Substitutions in a minibinder against CyaY

The starting design is a 64-residue minibinder that lays its second and third helices across the beta strands of the iron donor protein CyaY from Vineibacter terrae. Every structure and binding effect described here is computed, not measured.

Target: MTWVDQPMTASFDVTATRLLDRFADRLEAALADVAEVDYEGGILNVALDGGGTYVINKHAPTQQVWVSSPQSGAWHFALDAKSGAWRDTRQGQDLVALLTRELAAATGIDVVLG

Starting design: PSYYERLVSILGPENPEAVEAVDGLYRYFNRRPGMGLENPDVRRILELHTESSKETIEEERARQ

A model of the two together, with the target as the first chain:
């Protein structure tokens, strides 16, 4: 039995766009009362009413999703193609786990981003 | 030179792709009311992004 052919090269742009589309939908729904969420051109902007702004954007030159966090600074997440997880390039932390943890600390809301 | 010009100058003239990436983020903000360079959140985000770009350039050079 041979494996069914799987895409060897799902494009970064397609995969990152699907991620950010999902994040935008989930964050708009969950944070409606505590943040302004804007999403355009591969840039997701989450301005917390209590202060601080997250930016999550595609970074094509490195094929990464970058996060600018008001709490923890800059993060660069590369796709682990085998697991489908986006992991930061320094310590391997999971993108969904980072955002979930920080937004819960900042807003008290447990957002489902996975 | 302007604040923004000084900020991106750290990327150097040899890295137009990196400057272009930061410019995209800058243009995104500039189209929105209240999201100009007077906004401290915008300045912080552009600074983080520019520093990240510089680090990426330096890491790539070190590997070669």
């Amino acid at each position: 039995m041979t494996w069914v052919d799987q895409p060897m090269t799902a494009s970064f742009d397609v995969t990152a766009t699907r991620l950010l589309d999902r994040f935008a939908d989930r964050l708009e729904a969950a944070l409606a009362d505590v943040a302004e969420v804007d999403y355009e051109g591969g840039i997701l902007n989450v301005a917390l009413d209590g202060g601080g702004t997250y930016v999550i954007n595609k970074h094509a030159p490195t094929q990464q999703v970058w996060v600018s966090s008001p709490q923890s600074g800059a993060w660069h997440f590369a796709l682990d193609a085998k697991s489908g997880a986006w992991r930061d390039t320094r310590q391997g932390q999971d993108l969904v786990a980072l955002l979930t943890r920080e937004l819960a600390a900042a807003t008290g809301i447990d957002v489902v981003l996975g | 030179p302007s604040y923004y010009e000084r900020l991106v100058s750290i990327l150097g003239p040899e890295n137009p792709e990196a400057v272009e990436a930061v410019d995209g983020l800058y243009r995104y903000f500039n189209r929105r009311p209240g999201m100009g360079l007077e906004n401290p959140d915008v300045r912080r985000i552009l600074e983080l992004h520019t520093e990240s770009s510089k680090e990426t350039i330096e890491e790539e050079r070190a590997r070669q």

On the binder's second helix, Glu17 rests against target Pro61, Leu25 and Tyr28 cover target Ile43, and Phe29 meets target Val55. Tyr28 also hydrogen-bonds to target Asp38 and Asn45, while Arg32, in the following loop, forms salt bridges with target Asp38 and Glu40. The third helix runs from target Thr53 past Val55 and Ser68 to Trp66 and His76, with binder Glu55 reaching target Arg90.

The thing to know about p.Asp41Phe is that it greatly weakens the predicted interaction. Binder Asp41, on the third helix, touches and hydrogen-bonds to target Thr53. A phenyl ring cannot replace that bond and needs more room. Either could matter, but the mutant has no reliable pose to distinguish them.

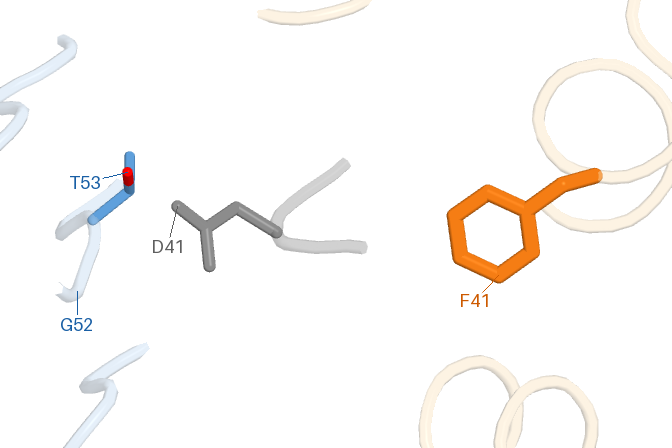
The p.Asp41Phe mutant laid onto the earlier pose, with the old side chain gray, the new one orange, and target Gly52 and Thr53 blue. In every panel, a dashed line is a polar contact in that particular model; the discussion ignores those that don't recur across predictions.

With p.Leu25Phe/p.Tyr28Met, predicted target engagement is sharply reduced relative to the starting design, and the binder cannot be placed with confidence. Both original residues cover target Ile43. Methionine lacks the hydroxyl that bonds to target Asp38 and Asn45, and phenylalanine may crowd the patch, though their effects cannot be separated.

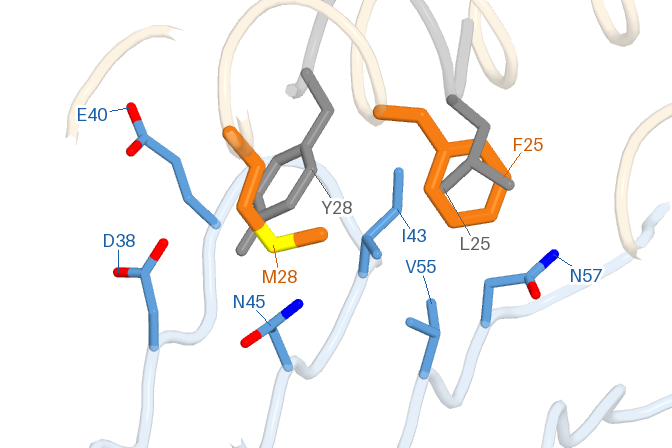
The p.Leu25Phe/p.Tyr28Met substitutions beside target Asp38, Glu40, Ile43, Asn45, Val55 and Asn57.

Here is the call for p.Arg44His/p.Leu48Val: predicted binding is far down. Binder Arg44 bonds to the backbone of target Ser69 and leans on Pro70, whereas histidine finds no lasting contact. Binder Leu48 spans target Ser68, Gly73 and Ala74, but valine reaches only Ala74. Binder Tyr28 gains packing against target Asp38, yet Asp41 and Ile45 both lose target Thr53, suggesting that the shorter side chains loosen the third helix's seating.

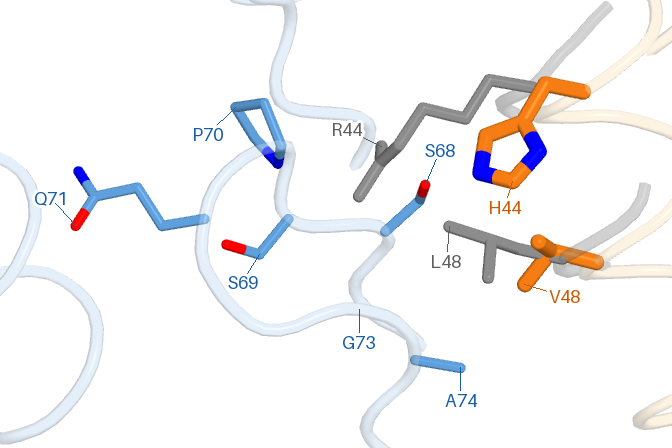
The p.Arg44His/p.Leu48Val substitutions beside target Ser68, Ser69, Pro70, Gly73 and Ala74.

The p.Glu17Ile/p.Ile45Met mutant is predicted to be much less able to bind. Beforehand, binder Glu17 touches target Pro61 and binder Ile45 sits among target Thr53, Val55 and Ser68. Flexible methionine may fill that site less neatly than branched isoleucine, but the pose is uncertain and either substitution could be responsible.

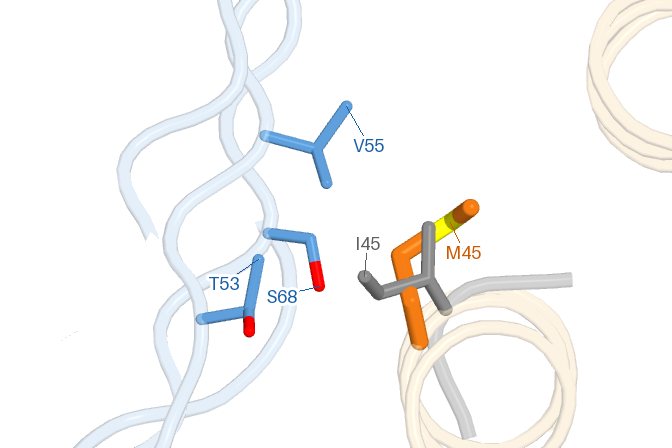
The p.Ile45Met substitution among target Thr53, Val55 and Ser68.

The p.Arg27Gln mutant's modelled grip is far looser than before. Binder Arg27, on the second helix, has no persistent contact with the target, and the mutant yields no dependable pose. A positive charge is removed, but the contacts do not explain the result.

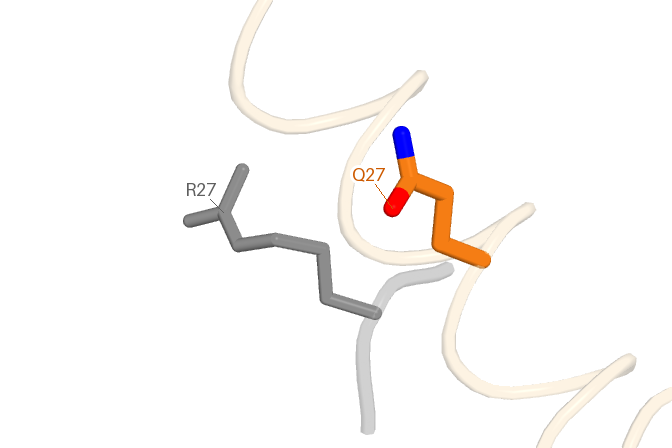
The p.Arg27Gln mutant laid onto the earlier pose, with no target residue close enough to draw.

The pair p.Ile45Arg/p.Ser52Thr is a large predicted loss for binding. Binder Arg45 hydrogen-bonds to the backbones of target Thr53 and Ser68 and to the Ser68 side chain, but gives up isoleucine's packing against Val55. Binder Thr52 keeps target Trp66 and loses serine's bond and packing with His76. Elsewhere, binder Leu25 gains target Asn57, while binder Asp41 and Leu48 lose target Thr53 and Ser68, respectively. The new hydrogen bonds apparently do not repay the disturbed fit.

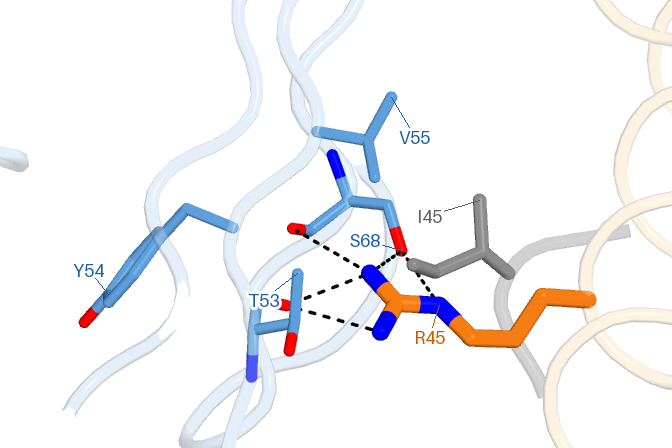
The p.Ile45Arg substitution beside target Thr53, Tyr54, Val55 and Ser68.

The thing to know about p.Tyr28Leu/p.Arg32Lys is that it severely weakens the computed interaction, leaving no trustworthy pose. Leucine cannot make tyrosine's hydrogen bonds to target Asp38 and Asn45. Lysine keeps the positive charge but lacks arginine's broad guanidinium group, which may better span target Asp38 and Glu40. Either loss could account for the drop.

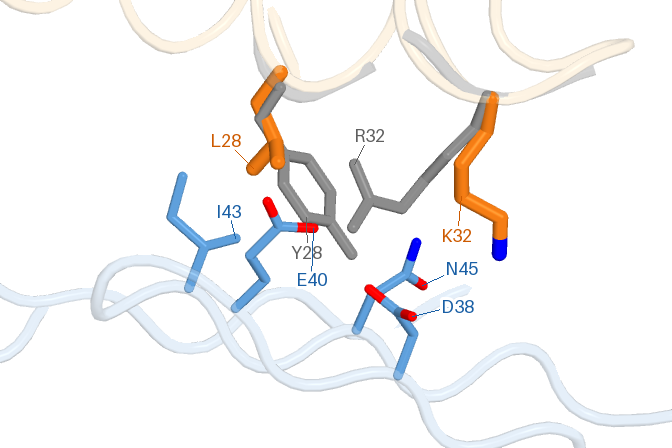
The p.Tyr28Leu/p.Arg32Lys mutant laid onto the earlier pose, beside target Asp38, Glu40, Ile43 and Asn45.

With p.Arg32Tyr/p.Leu48Val, expected engagement falls far below the best design so far, and the binder's placement is unresolved. Tyrosine has no positive charge for target Asp38 and Glu40, and valine has less reach than leucine across target Ser68, Gly73 and Ala74. The mutant plausibly weakens both patches.

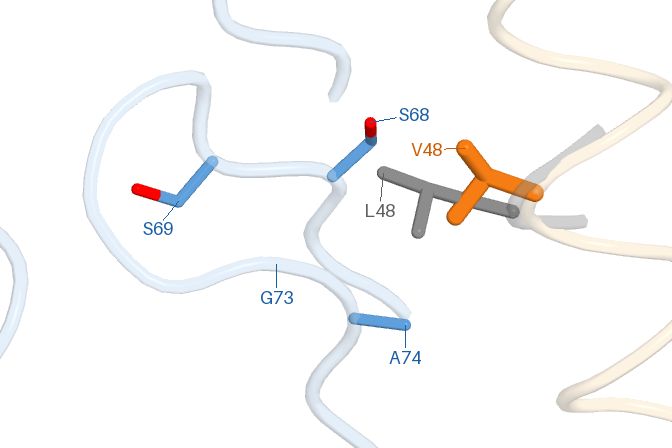
The p.Leu48Val substitution beside target Ser68, Ser69, Gly73 and Ala74.

The call for p.Glu55Gln is that predicted binding is steeply down. Binder Gln55 touches and hydrogen-bonds to target Arg90, but the salt bridge is gone and the pose shifts. Binder Ala21 picks up target His59 and Trp66, binder Leu25 moves from target Ile43 to Trp66, and binder Tyr28 loses its bonds to target Asp38 and Asn45. The charge pair may help hold this design in register.

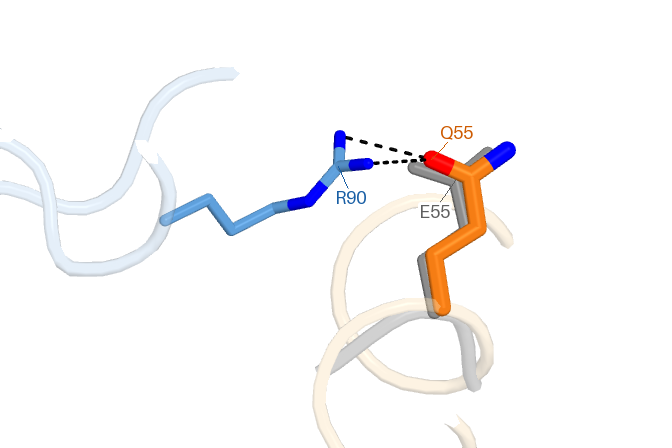
The p.Glu55Gln substitution beside target Arg90, with the old binder laid onto the new pose.

The p.Arg44Val substitution is expected to leave the binder far less able to bind, and no convincing pose emerges. Valine's side chain cannot donate arginine's hydrogen bond to the backbone of target Ser69 and may fall short of Pro70. It also suits a helix less well, which could add to the cost.

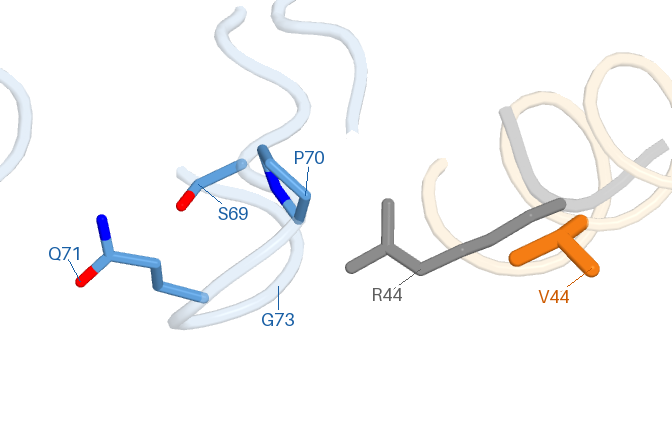
The p.Arg44Val substitution beside target Ser69, Pro70, Gln71 and Gly73.

The p.Arg27Gln/p.Thr56Ile mutant's predicted grip is tighter than before. Binder Thr56 only grazes target Thr62 and Trp66, whereas isoleucine packs against both, offering more nonpolar surface to the indole ring. Binder Gln27 stays out of contact. Since p.Arg27Gln alone fares badly, the gain most likely comes from Ile56. Both substitutions are carried forward in the best design so far.

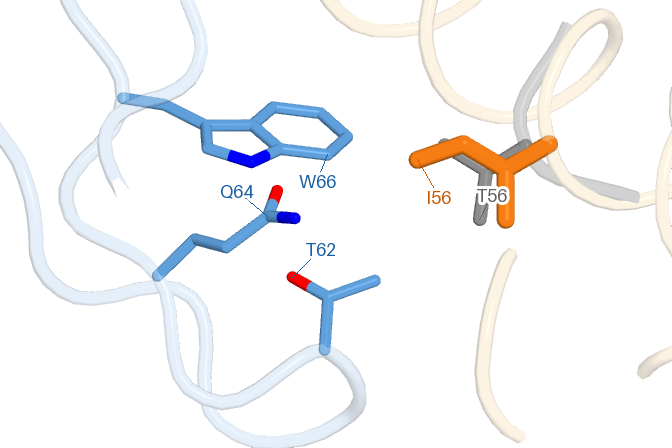
The p.Thr56Ile substitution beside target Thr62, Gln64 and Trp66.

On that background, p.Arg32Gly is a large predicted loss for binding, with no reliable placement of the binder. Glycine removes the side chain that pairs with target Asp38 and Glu40 and may also slacken the binder's loop. The missing salt bridges are the simplest explanation.

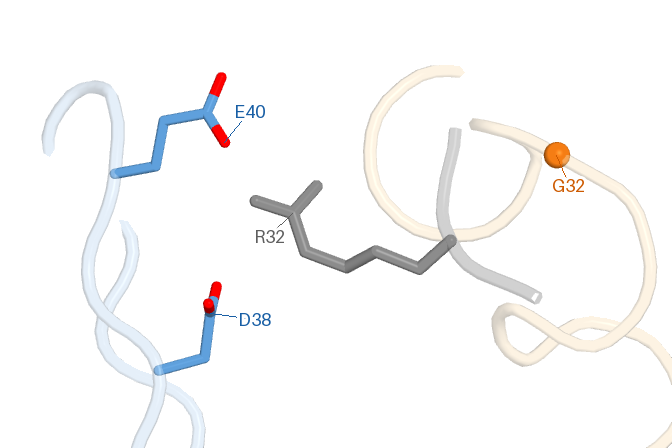
The p.Arg32Gly mutant laid onto the earlier pose, beside target Asp38 and Glu40.

The thing to know about p.Asn30Ser is that it strengthens the predicted interaction. Neither asparagine nor serine at this position, late in the binder's second helix, keeps contact with the target, so the interface offers no explanation. The substitution joins the best design so far.

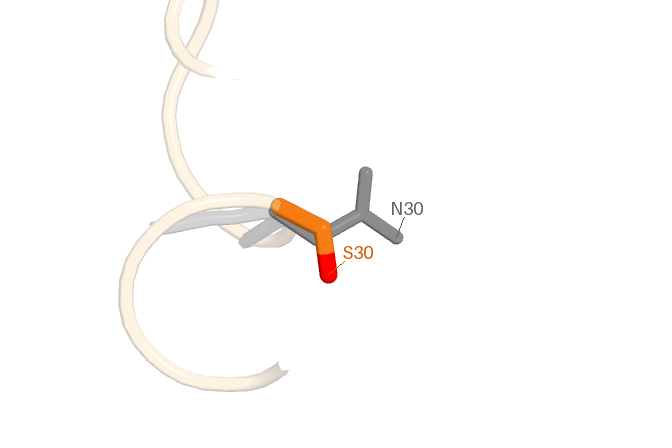
The p.Asn30Ser substitution, with no target residue near enough to draw.

With p.Pro1Met/p.His49Gln, computed engagement improves on the best design so far, and both substitutions are kept. By this stage binder His49 hydrogen-bonds to target Asn57 and Ser68 and lies against Trp66, and glutamine does the same. Binder position 1 has no stable target contact either way. The flexible amide might make those bonds more comfortably, but the unchanged contacts cannot assign credit.

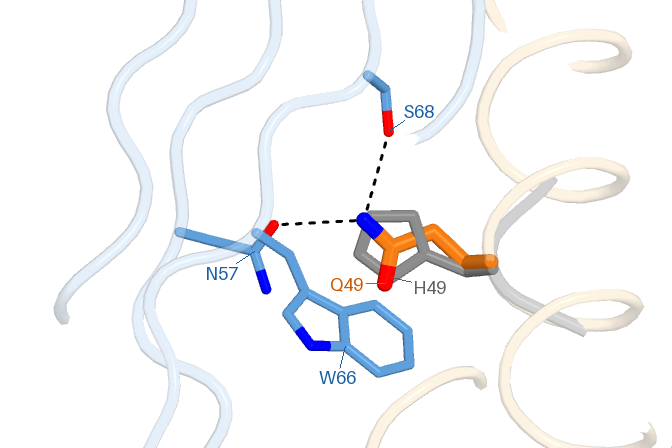
The p.His49Gln substitution among target Asn57, Trp66 and Ser68.

Here is the call for p.Asp41Phe/p.Ile45Gly: modelled binding is far down. Binder Asp41 now only brushes target Gly52 and Thr53, and phenylalanine settles against Gly51 and Gly52. Glycine, however, trades isoleucine's packing with target Thr53, Val55 and Ser68 for a faint touch on Ser68. Target Asn45 also loses its bond to binder Tyr28 while gaining contact with binder Phe29. A gap at position 45 is a plausible cause, though Phe41 also fares badly alone in the starting design.

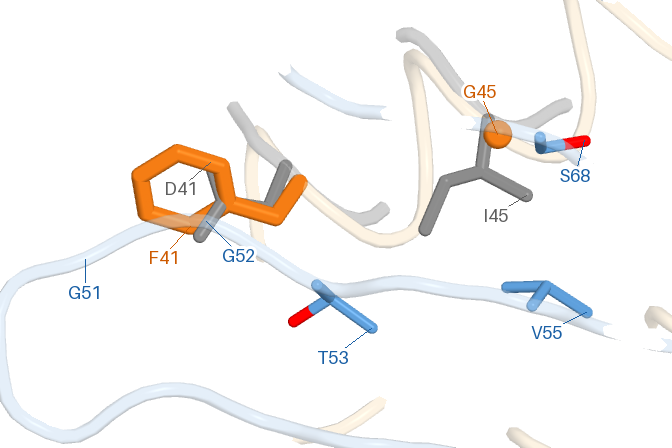
The p.Asp41Phe/p.Ile45Gly substitutions beside target Gly51, Gly52, Thr53, Val55 and Ser68.

The p.Tyr28Met/p.Leu48Ile mutant is predicted to be much less able to bind. Binder Met28 lies against target Glu40 and Ile43 but lacks tyrosine's hydrogen bonds to Asp38 and Asn45. Binder Ile48 keeps target Ser68 and Ala74 while losing Gly73. Nonpolar contact seems a poor replacement for the hydroxyl's bonds, although the altered branching at position 48 may contribute.

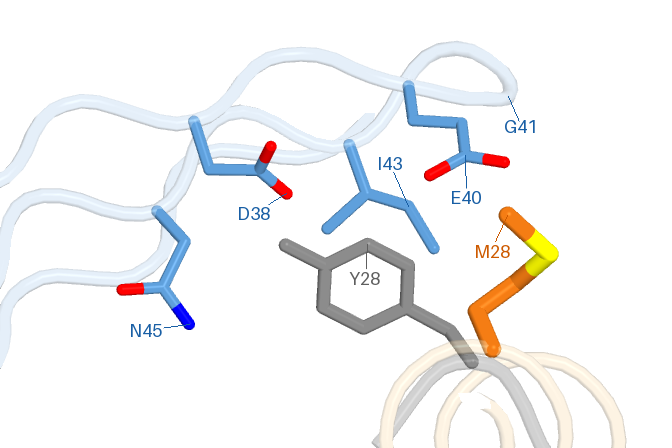
The p.Tyr28Met substitution beside target Asp38, Glu40, Gly41, Ile43 and Asn45.

The p.Arg32Tyr/p.Leu48Ile mutant's computed grip is looser than that of the best design so far. Binder Tyr32 hydrogen-bonds to target Asp38, replacing arginine's salt bridges to Asp38 and Glu40, and binder Ile48 holds only target Ala74. A neutral bond probably recovers only part of the charge pairing, and the reduced packing may cost something too.

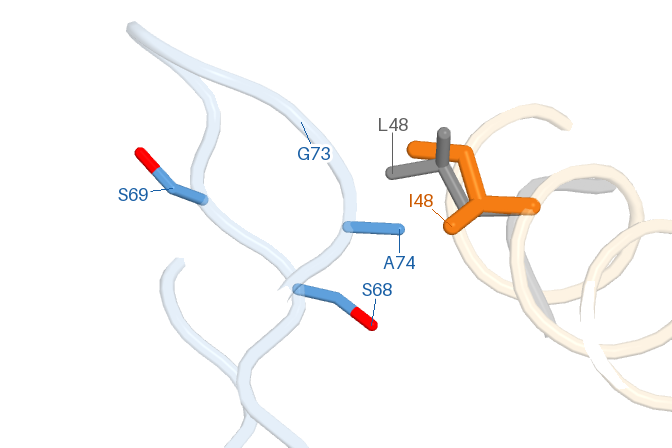
The p.Leu48Ile substitution beside target Ser68, Ser69, Gly73 and Ala74.

The best design overall carries p.Pro1Met/p.Arg27Gln/p.Asn30Ser/p.His49Gln/p.Thr56Ile. It is predicted to bind far better than the starting design, and its interface is modelled with confidence.

Final design: MSYYERLVSILGPENPEAVEAVDGLYQYFSRRPGMGLENPDVRRILELQTESSKEIIEEERARQ

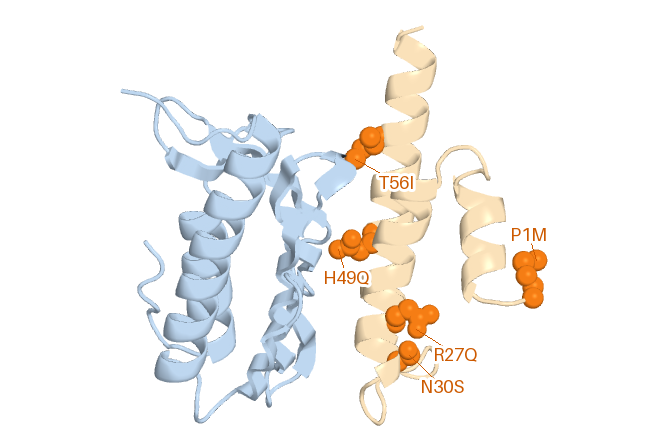
The whole final complex, with the target pale blue, the binder pale orange and the side chains that differ from the start as orange spheres.

Against this target, the predictions favor positive charge and hydrogen bonding at the acidic patch around target Asp38 and Glu40. Binder Arg32 pairs with both, and in the final design binder Arg31 also pairs with Glu40. Beside them, binder Tyr28 supplies a hydroxyl for target Asp38 and Asn45 and joins binder Leu25 in covering target Ile43.

Along the binder's third helix, they favor fitted aliphatic side chains: Ile45 over target Thr53, Val55 and Ser68, Leu48 across target Ser68, Gly73 and Ala74, and Ile56 against target Thr62 and Trp66. Neutral polar residues fit between them, with Gln49 bonding to target Asn57 and Ser68 and the small Ser52 to target His76. Several of these preferences rest on paired substitutions and remain provisional.

The changes to avoid, on the evidence of single substitutions, are stripping away binder Arg32, shortening Arg44 to valine, neutralizing Glu55 and placing phenylalanine at position 41, although the latter three positions are not among the final design's main contacts. The paired mutants add that predicted binding is best when position 28 keeps its phenol, position 48 keeps leucine's reach, and position 45 stays branched and nonpolar.